# Shaping a nanobody against an Ilumatobacter anti-anti-sigma factor

The starting design is a nanobody that lays its three CDR loops and part of its framework against a mostly helical surface of an anti-anti-sigma factor from Ilumatobacter.

Target sequence: MSPLGRIRERGDGTTVVDLDGDADLGALPTLHQLLTRAVDRATNVVLVDLDGLTVLDDAALGLVIGAAAAARRRGVELRLVCTEPRRRERLADTRLDQIVPVDDRTTH

Starting nanobody: QVQLQESGGGVVGPGGSLRLACAFSGRTSGILVMAWFRQTPGEERDFVAAIFWSDGTTSYGDFVEGRFTITRDNAKNTVNLQMNFLKPEDTADYYCAAYAFTSSGRLKLYWGQGTQVTVSS

The predicted pose of the binder on its target:
């Protein structure tokens, strides 16, 4: 089953997507719908919190990249939250963290 | 599985313009993002511009300040970077990059060889 995802609003125009579990091939349709809803609802920033995920495969990461593009079309910035060192290194090695900003804070 | 070749670099004076091109070939069906990065000696590669393949959405590094434009030409299998109002600070090796899925579904970053841009008075 797809990751357990929730969308919540902060009062500053930030929409937060809390992801949990496994973002693998089986979860792609659910993940896509969740990201689309978040981007459509956001007025300023979408934070996609990766810290609850056990698995984030490359196909799921591709959907997150696509969501960042969709957010830009709406004038909204999509940012990632990632504190896990190995995952941060993966994002840095691919330079993806220069295209989609990555925060290390988990104060959501 | 993706091959990239840059061209169009050269020497230009401050305020001048250059147009870089990146020809891509090979397994192009898996391309998700095409991008330009730049590198000065002793530095990490810095993000310049990206174009998302699905919808043509673009993104730029902050230092671009509206001076560069990334475009694609699907008929020629190229991605171009129009650079206007060049400053000495823009002097760097410019690399084309592709984020693409392999046949096994892994997301990989492919690099070209680079093309040198020198802005000097």
């Amino acid at each position: 089953m797809s990751p357990l995802g929730r969308i919540r609003e902060r009062g500053d125009g930030t929409t937060v997507v809390d992801l949990d579990g496994d973002a693998d091939l089986g979860a792609l349709p659910t993940l896509h719908q969740l990201l689309t809803r978040a981007v459509d609802r956001a007025t300023n920033v979408v934070l996609v919190d990766l810290d609850g995920l056990t698995v984030l495969d490359d196909a799921a990461l591709g959907l997150v990249i696509g969501a960042a593009a969709a957010a830009r079309r709406r004038g909204v910035e999509l940012r990632l939250v990632c504190t896990e060192p190995r995952r941060r290194e993966r994002l840095a090695d691919t330079r993806l963290d220069q295209i989609v900003p990555v925060d290390d804070r988990t104060t959501h | 599985q993706v091959q990239l070749q840059e061209s169009g670099g050269g020497v230009v004076g401050p305020g001048g313009s250059l147009r870089l091109a990146c020809a891509f070939s090979g397994r192009t069906s898996g391309i998700l993002v095409m991008a330009w990065f730049r590198q000065t000696p002793g530095e990490e590669r810095d993000f310049v511009a990206a174009i998302f393949w699905s919808d043509g959405t673009t993104s730029y590094g902050d230092f671009v300040e509206g001076r560069f434009t990334i475009t694609r030409d699907n008929a020629k299998n190229t991605v171009n970077l129009q650079m206007n109002f060049l400053k000495p600070e823009d002097t760097a090796d410019y690399y084309c990059a592709a984020y693409a899925f392999t046949s096994s579904g892994r997301l990989k970053l492919y690099w070209g060889q680079g093309t040198q841009v020198t802005v000097s008075s």

Numbering runs sequentially along each chain, without an antibody scheme. The binder's CDR1 meets target G62 and I65, CDR2 covers I65, A69, R72 and R73, and CDR3 reaches D58, A59, T94 and I99. The framework rests against target R95, Q98 and I99.

All structures and binding outcomes here come from computation, not experiment. Each candidate adds mutations to the template, the best design so far, and is compared with it.

## 1. L107→W

What happens when tryptophan replaces binder L107, a CDR3 residue that lies against target D58 and hydrogen-bonds to it through its backbone? Predicted affinity decreases sharply. The model finds no reliable binding arrangement, perhaps because the indole ring is too bulky here.

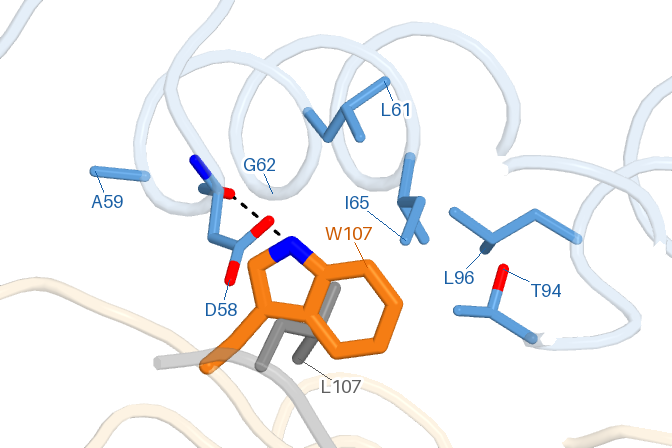
L107→W near target D58, L61 and I65, with the old side chain gray, the new one orange and target residues blue. Throughout, dashed lines are the polar contacts of just the one model drawn; the text follows the consensus of the predictions, so the two can differ.

## 2. D55→E/T57→W

In CDR2, D55 forms a salt bridge with target R73, while T57 touches A69 and R73. How do a longer acid and a large aromatic fare in their places? The candidate is predicted to bind far worse, and its placement is uncertain. Crowding by tryptophan is plausible, but either mutation could be responsible.

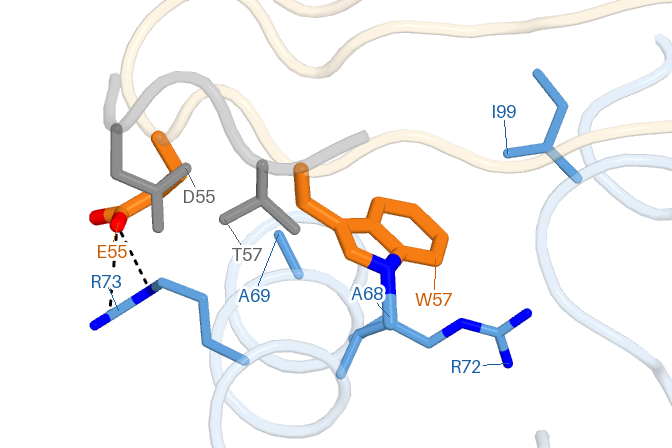
D55→E/T57→W beside target A69, R72 and R73.

## 3. L107→M

Can flexible methionine stand in for binder L107 against target D58? The calculation strongly disfavors it and yields no convincing complex. Both residues are hydrophobic and similar in size, so leucine's branched shape may matter.

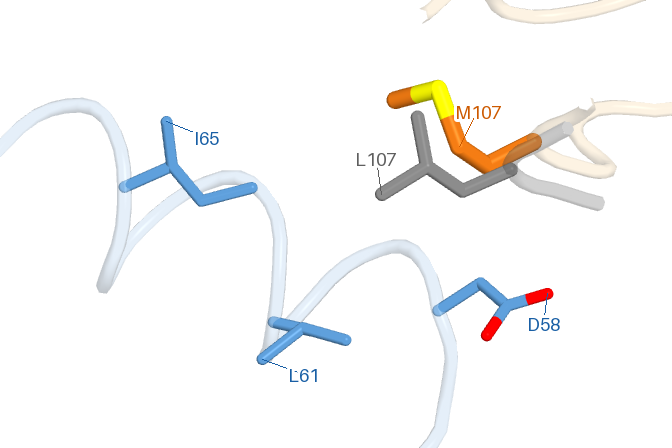
L107→M with target D58, L61 and I65.

## 4. D55→I/L107→K

What if isoleucine replaces binder D55, the partner of target R73, and lysine replaces L107 beside target D58? By the model, this pair is much less likely to bind. No dependable pose emerges. Losing the salt bridge, the leucine packing or both could explain it.

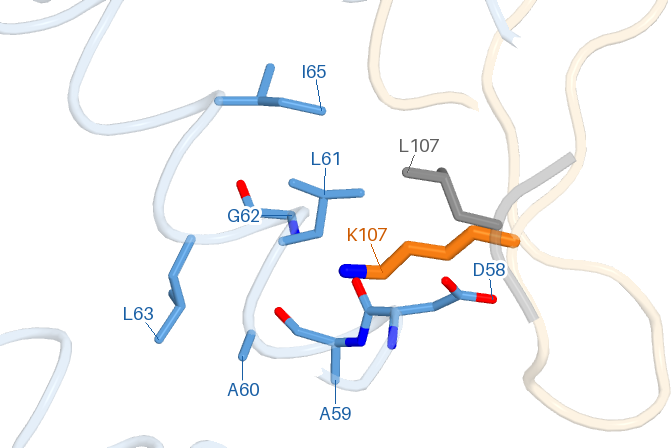
L107→K among target D58, A59, L61 and I65.

## 5. L107→G/L109→V

Binder L107 and L109 rest on target D58 and T94, respectively. What does shrinking both do? The candidate is inferior by the score. G107 keeps the backbone hydrogen bond to D58 but loses the packing, V109 still touches T94, and binder S59 stops packing against target R72. Reduced surface contact is a likely cost, though the mutations' effects cannot be separated.

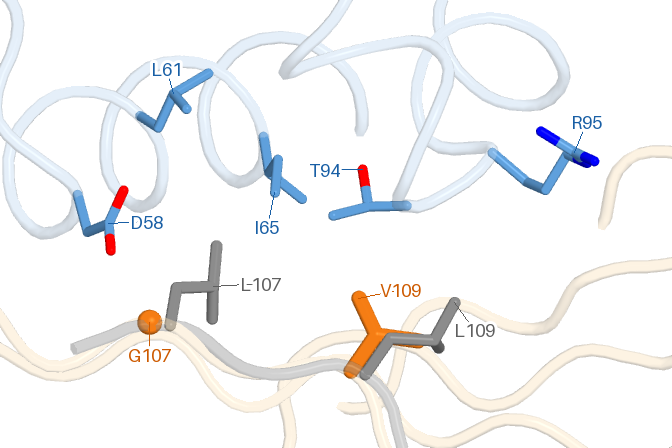
L107→G/L109→V facing target D58, L61, T94 and R95.

## 6. Y99→R/L107→F

Binder Y99 touches target T94 and I99 and hydrogen-bonds to the T94 backbone. How does arginine do there, with phenylalanine replacing L107 next to target D58? Predicted affinity falls steeply, and the model cannot place the nanobody with confidence. A partly buried charge or an ill-fitting ring may be at fault.

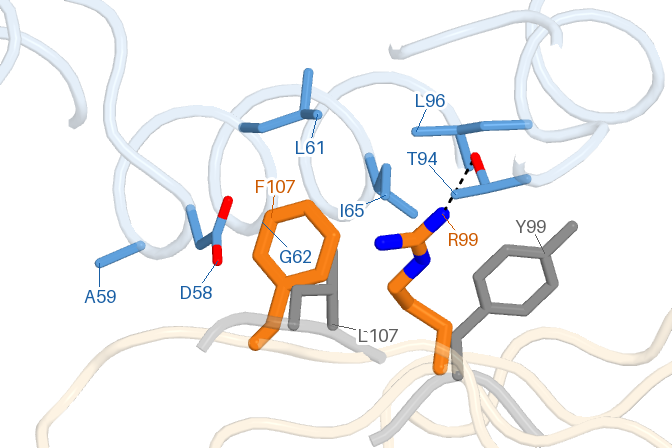
Y99→R/L107→F near target D58, I65, T94 and L96.

## 7. R106→K

Does it matter if binder R106, which only grazes target D58, becomes lysine? Predicted affinity is about unchanged, and the starting design remains the template. K106 is just as peripheral and keeps the positive charge, which probably explains the tolerance. Elsewhere, binder R45 loses its backbone hydrogen bond to target Q98.

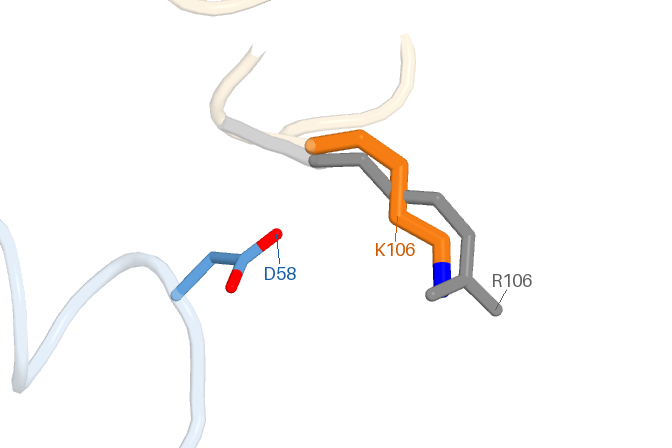
R106→K beside target D58.

## 8. L107→H

How does histidine, a polar ring, compare with binder L107 against target D58? It is far inferior by the score, with no well-defined pose. Histidine can hydrogen-bond to an acid, but this site seems to prefer leucine's nonpolar shape.

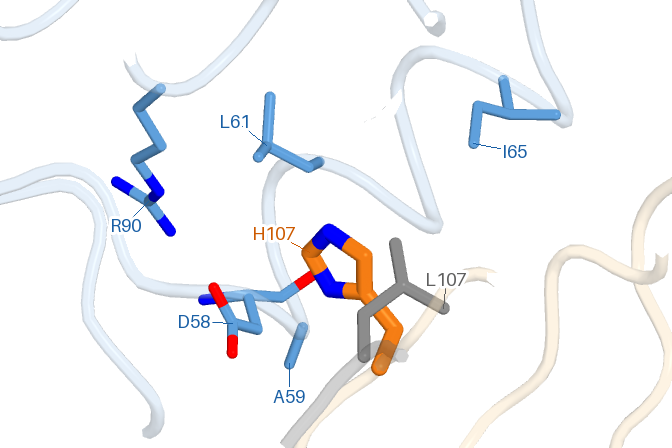
L107→H with target D58, L61 and R90.

## 9. V33→I

In CDR1, V33 just brushes target I65. What does isoleucine's extra carbon change? Predicted affinity increases, and this candidate becomes the template. I33 nestles against target I65 and I99, and binder A50 now meets I99 too. The longer side chain probably fills a hydrophobic gap.

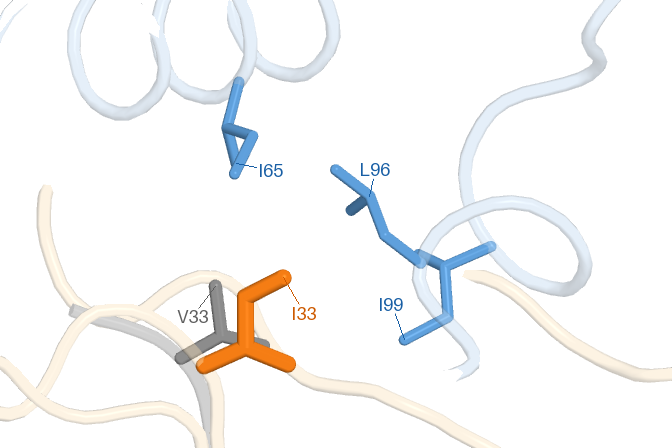
V33→I facing target I65, L96 and I99.

## 10. Y99→L

In the current template, binder Y99 lies against target T94 and L96. What follows from swapping it for leucine? The candidate is predicted to bind better, so L99 is carried forward with I33. It retains only the T94 contact, so the contacts alone do not explain the gain.

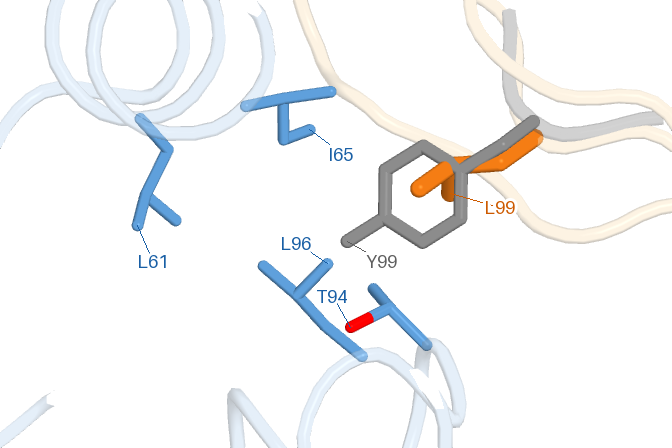
Y99→L near target L61, I65, T94 and L96.

## 11. T57→S

Binder T57 now touches target A69, R72 and R73. What is the effect of removing its methyl group? The score is essentially level, and the template keeps threonine. S57 hydrogen-bonds to the A69 backbone and still touches R73, while binder D55 gains contact with A69 and a backbone hydrogen bond to R73. These additions may offset the lost packing.

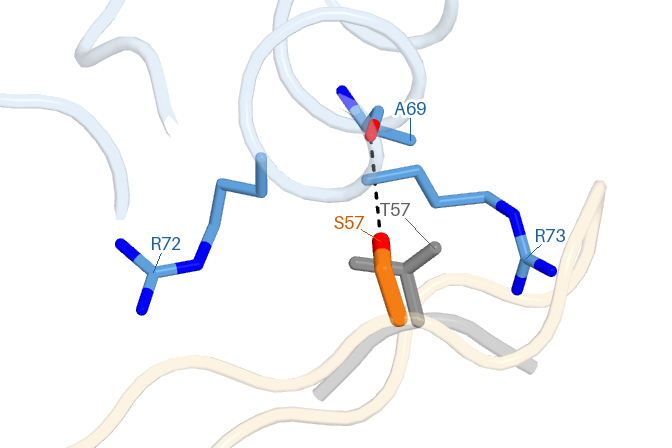
T57→S beside target A69, R72 and R73.

## 12. W53→M

What does methionine do in place of W53, a CDR2 residue with no lasting target contact? The calculation has no clear preference, so the template stands. M53 also stays off the target, presumably why the exchange matters little.

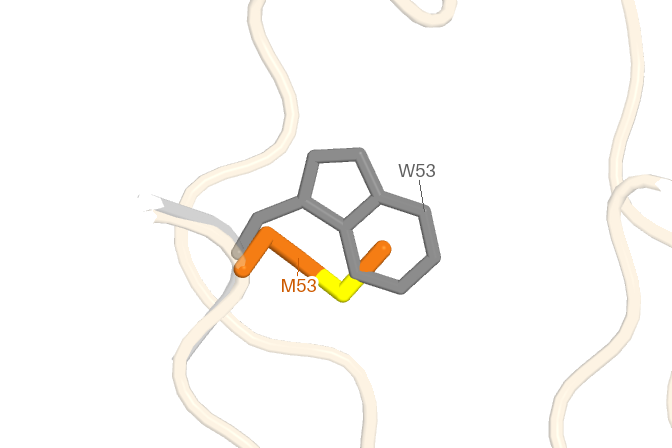
W53→M, with no target residue near enough to draw.

## 13. W53→M/D55→N

What if that mutation of the noncontacting W53 comes with asparagine in place of binder D55, which touches target R73 and forms a salt bridge with it? The pair is favored by the calculation, and both mutations enter the template.

M53 remains uninvolved. N55 gives up the salt bridge but rests on target A69, hydrogen-bonds to that residue's backbone and uses its own backbone to bond to R73. Binder F52 also gains contact with target A68. Since W53→M alone is neutral, D55→N probably drives the gain: an amide can donate a hydrogen bond to a backbone carbonyl, which a carboxylate cannot.

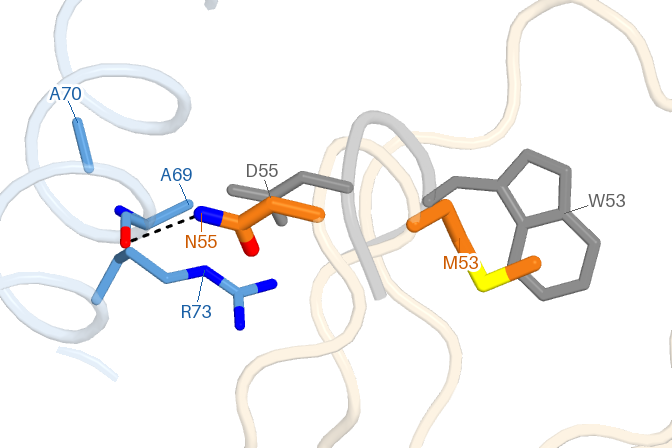
W53→M/D55→N with target A69, A70 and R73.

## 14. L109→Q

Binder L109 sits against target T94 and R95. Does glutamine suit these polar neighbors? The candidate is predicted to bind much worse and has no trustworthy pose. Leucine likely covers the nonpolar parts of those residues, a role an amide fills poorly.

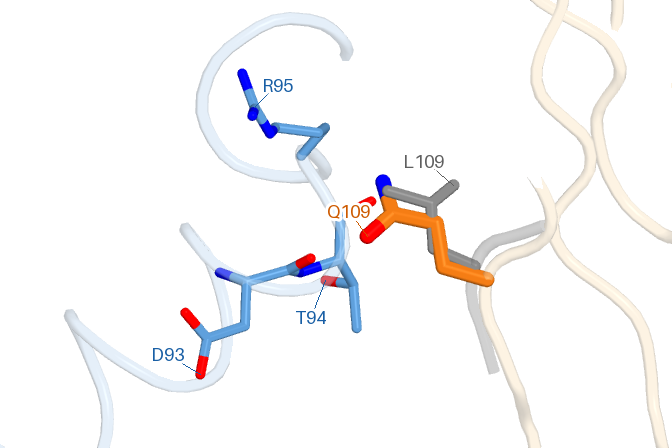
L109→Q near target D93, T94 and R95.

## 15. L32→F

What comes of enlarging L32, a CDR1 contact with target I65, to phenylalanine? Binding becomes far less likely by the model, which settles on no clear arrangement. The rigid ring may not fit against the target helix.

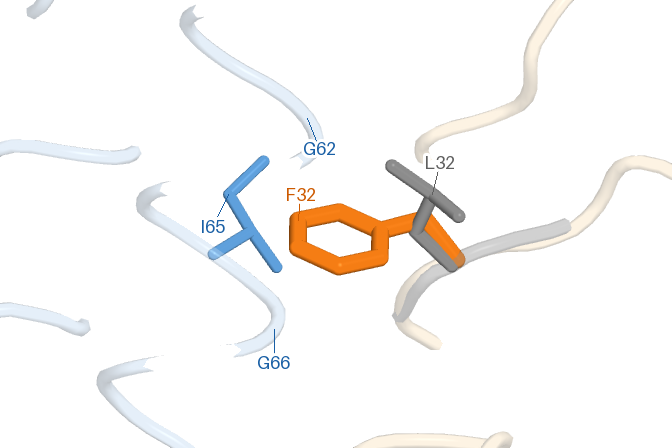
L32→F facing target G62, I65 and G66.

## 16. T58→Q

Binder T58 hydrogen-bonds to target R72 through its backbone. Does glutamine make a difference here? Predicted affinity holds about steady, and the mutation is not kept. Q58 makes the same bond, and binder S59 gains one to the backbone of target I99. A main-chain contact probably depends little on the side chain.

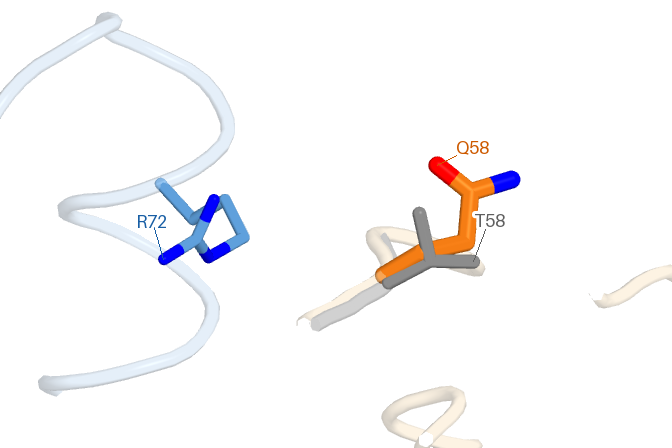
T58→Q beside target R72.

## The resulting design

The best design overall is candidate 13, carrying V33→I/W53→M/D55→N/Y99→L. It is predicted to bind far better than the start, with a confidently modelled interface.

Final nanobody: QVQLQESGGGVVGPGGSLRLACAFSGRTSGILIMAWFRQTPGEERDFVAAIFMSNGTTSYGDFVEGRFTITRDNAKNTVNLQMNFLKPEDTADYYCAALAFTSSGRLKLYWGQGTQVTVSS

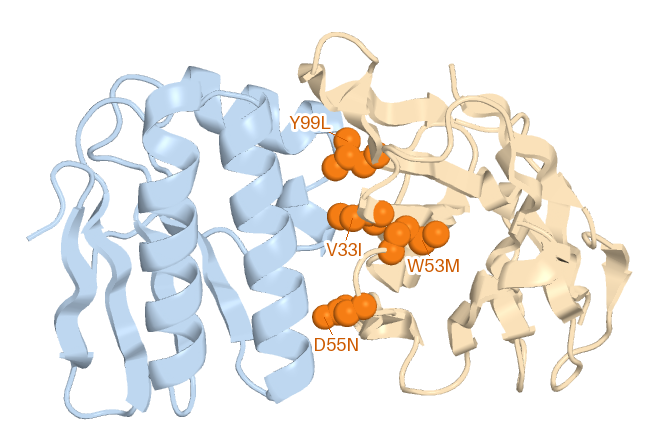
The whole final complex, with the target pale blue, the binder pale orange and side chains that differ from the start as orange spheres.

## What this target wants from a binder

The predictions favor closely fitted hydrophobic side chains. Binder L32, I33, A50 and F52 cover the patch around target I65 and I99. In CDR3, F101 and L107 lie against target D58 and its neighbors, while L99 and L109 cover T94. Framework F37, R45, F47 and W111 meet target R95, Q98 and I99, although no candidate tests them.

Near target A69, R72 and R73, the model favors compact polar residues and hydrogen bonds involving the backbone, with asparagine apparently preferable to aspartate at binder position 55. Binder positions 53, 58 and 106 tolerate the substitutions tried, and 57 accepts serine.

The predictions argue against replacing binder L107, putting an aromatic ring at 32 or making 109 polar. At all three positions, they favor keeping leucine.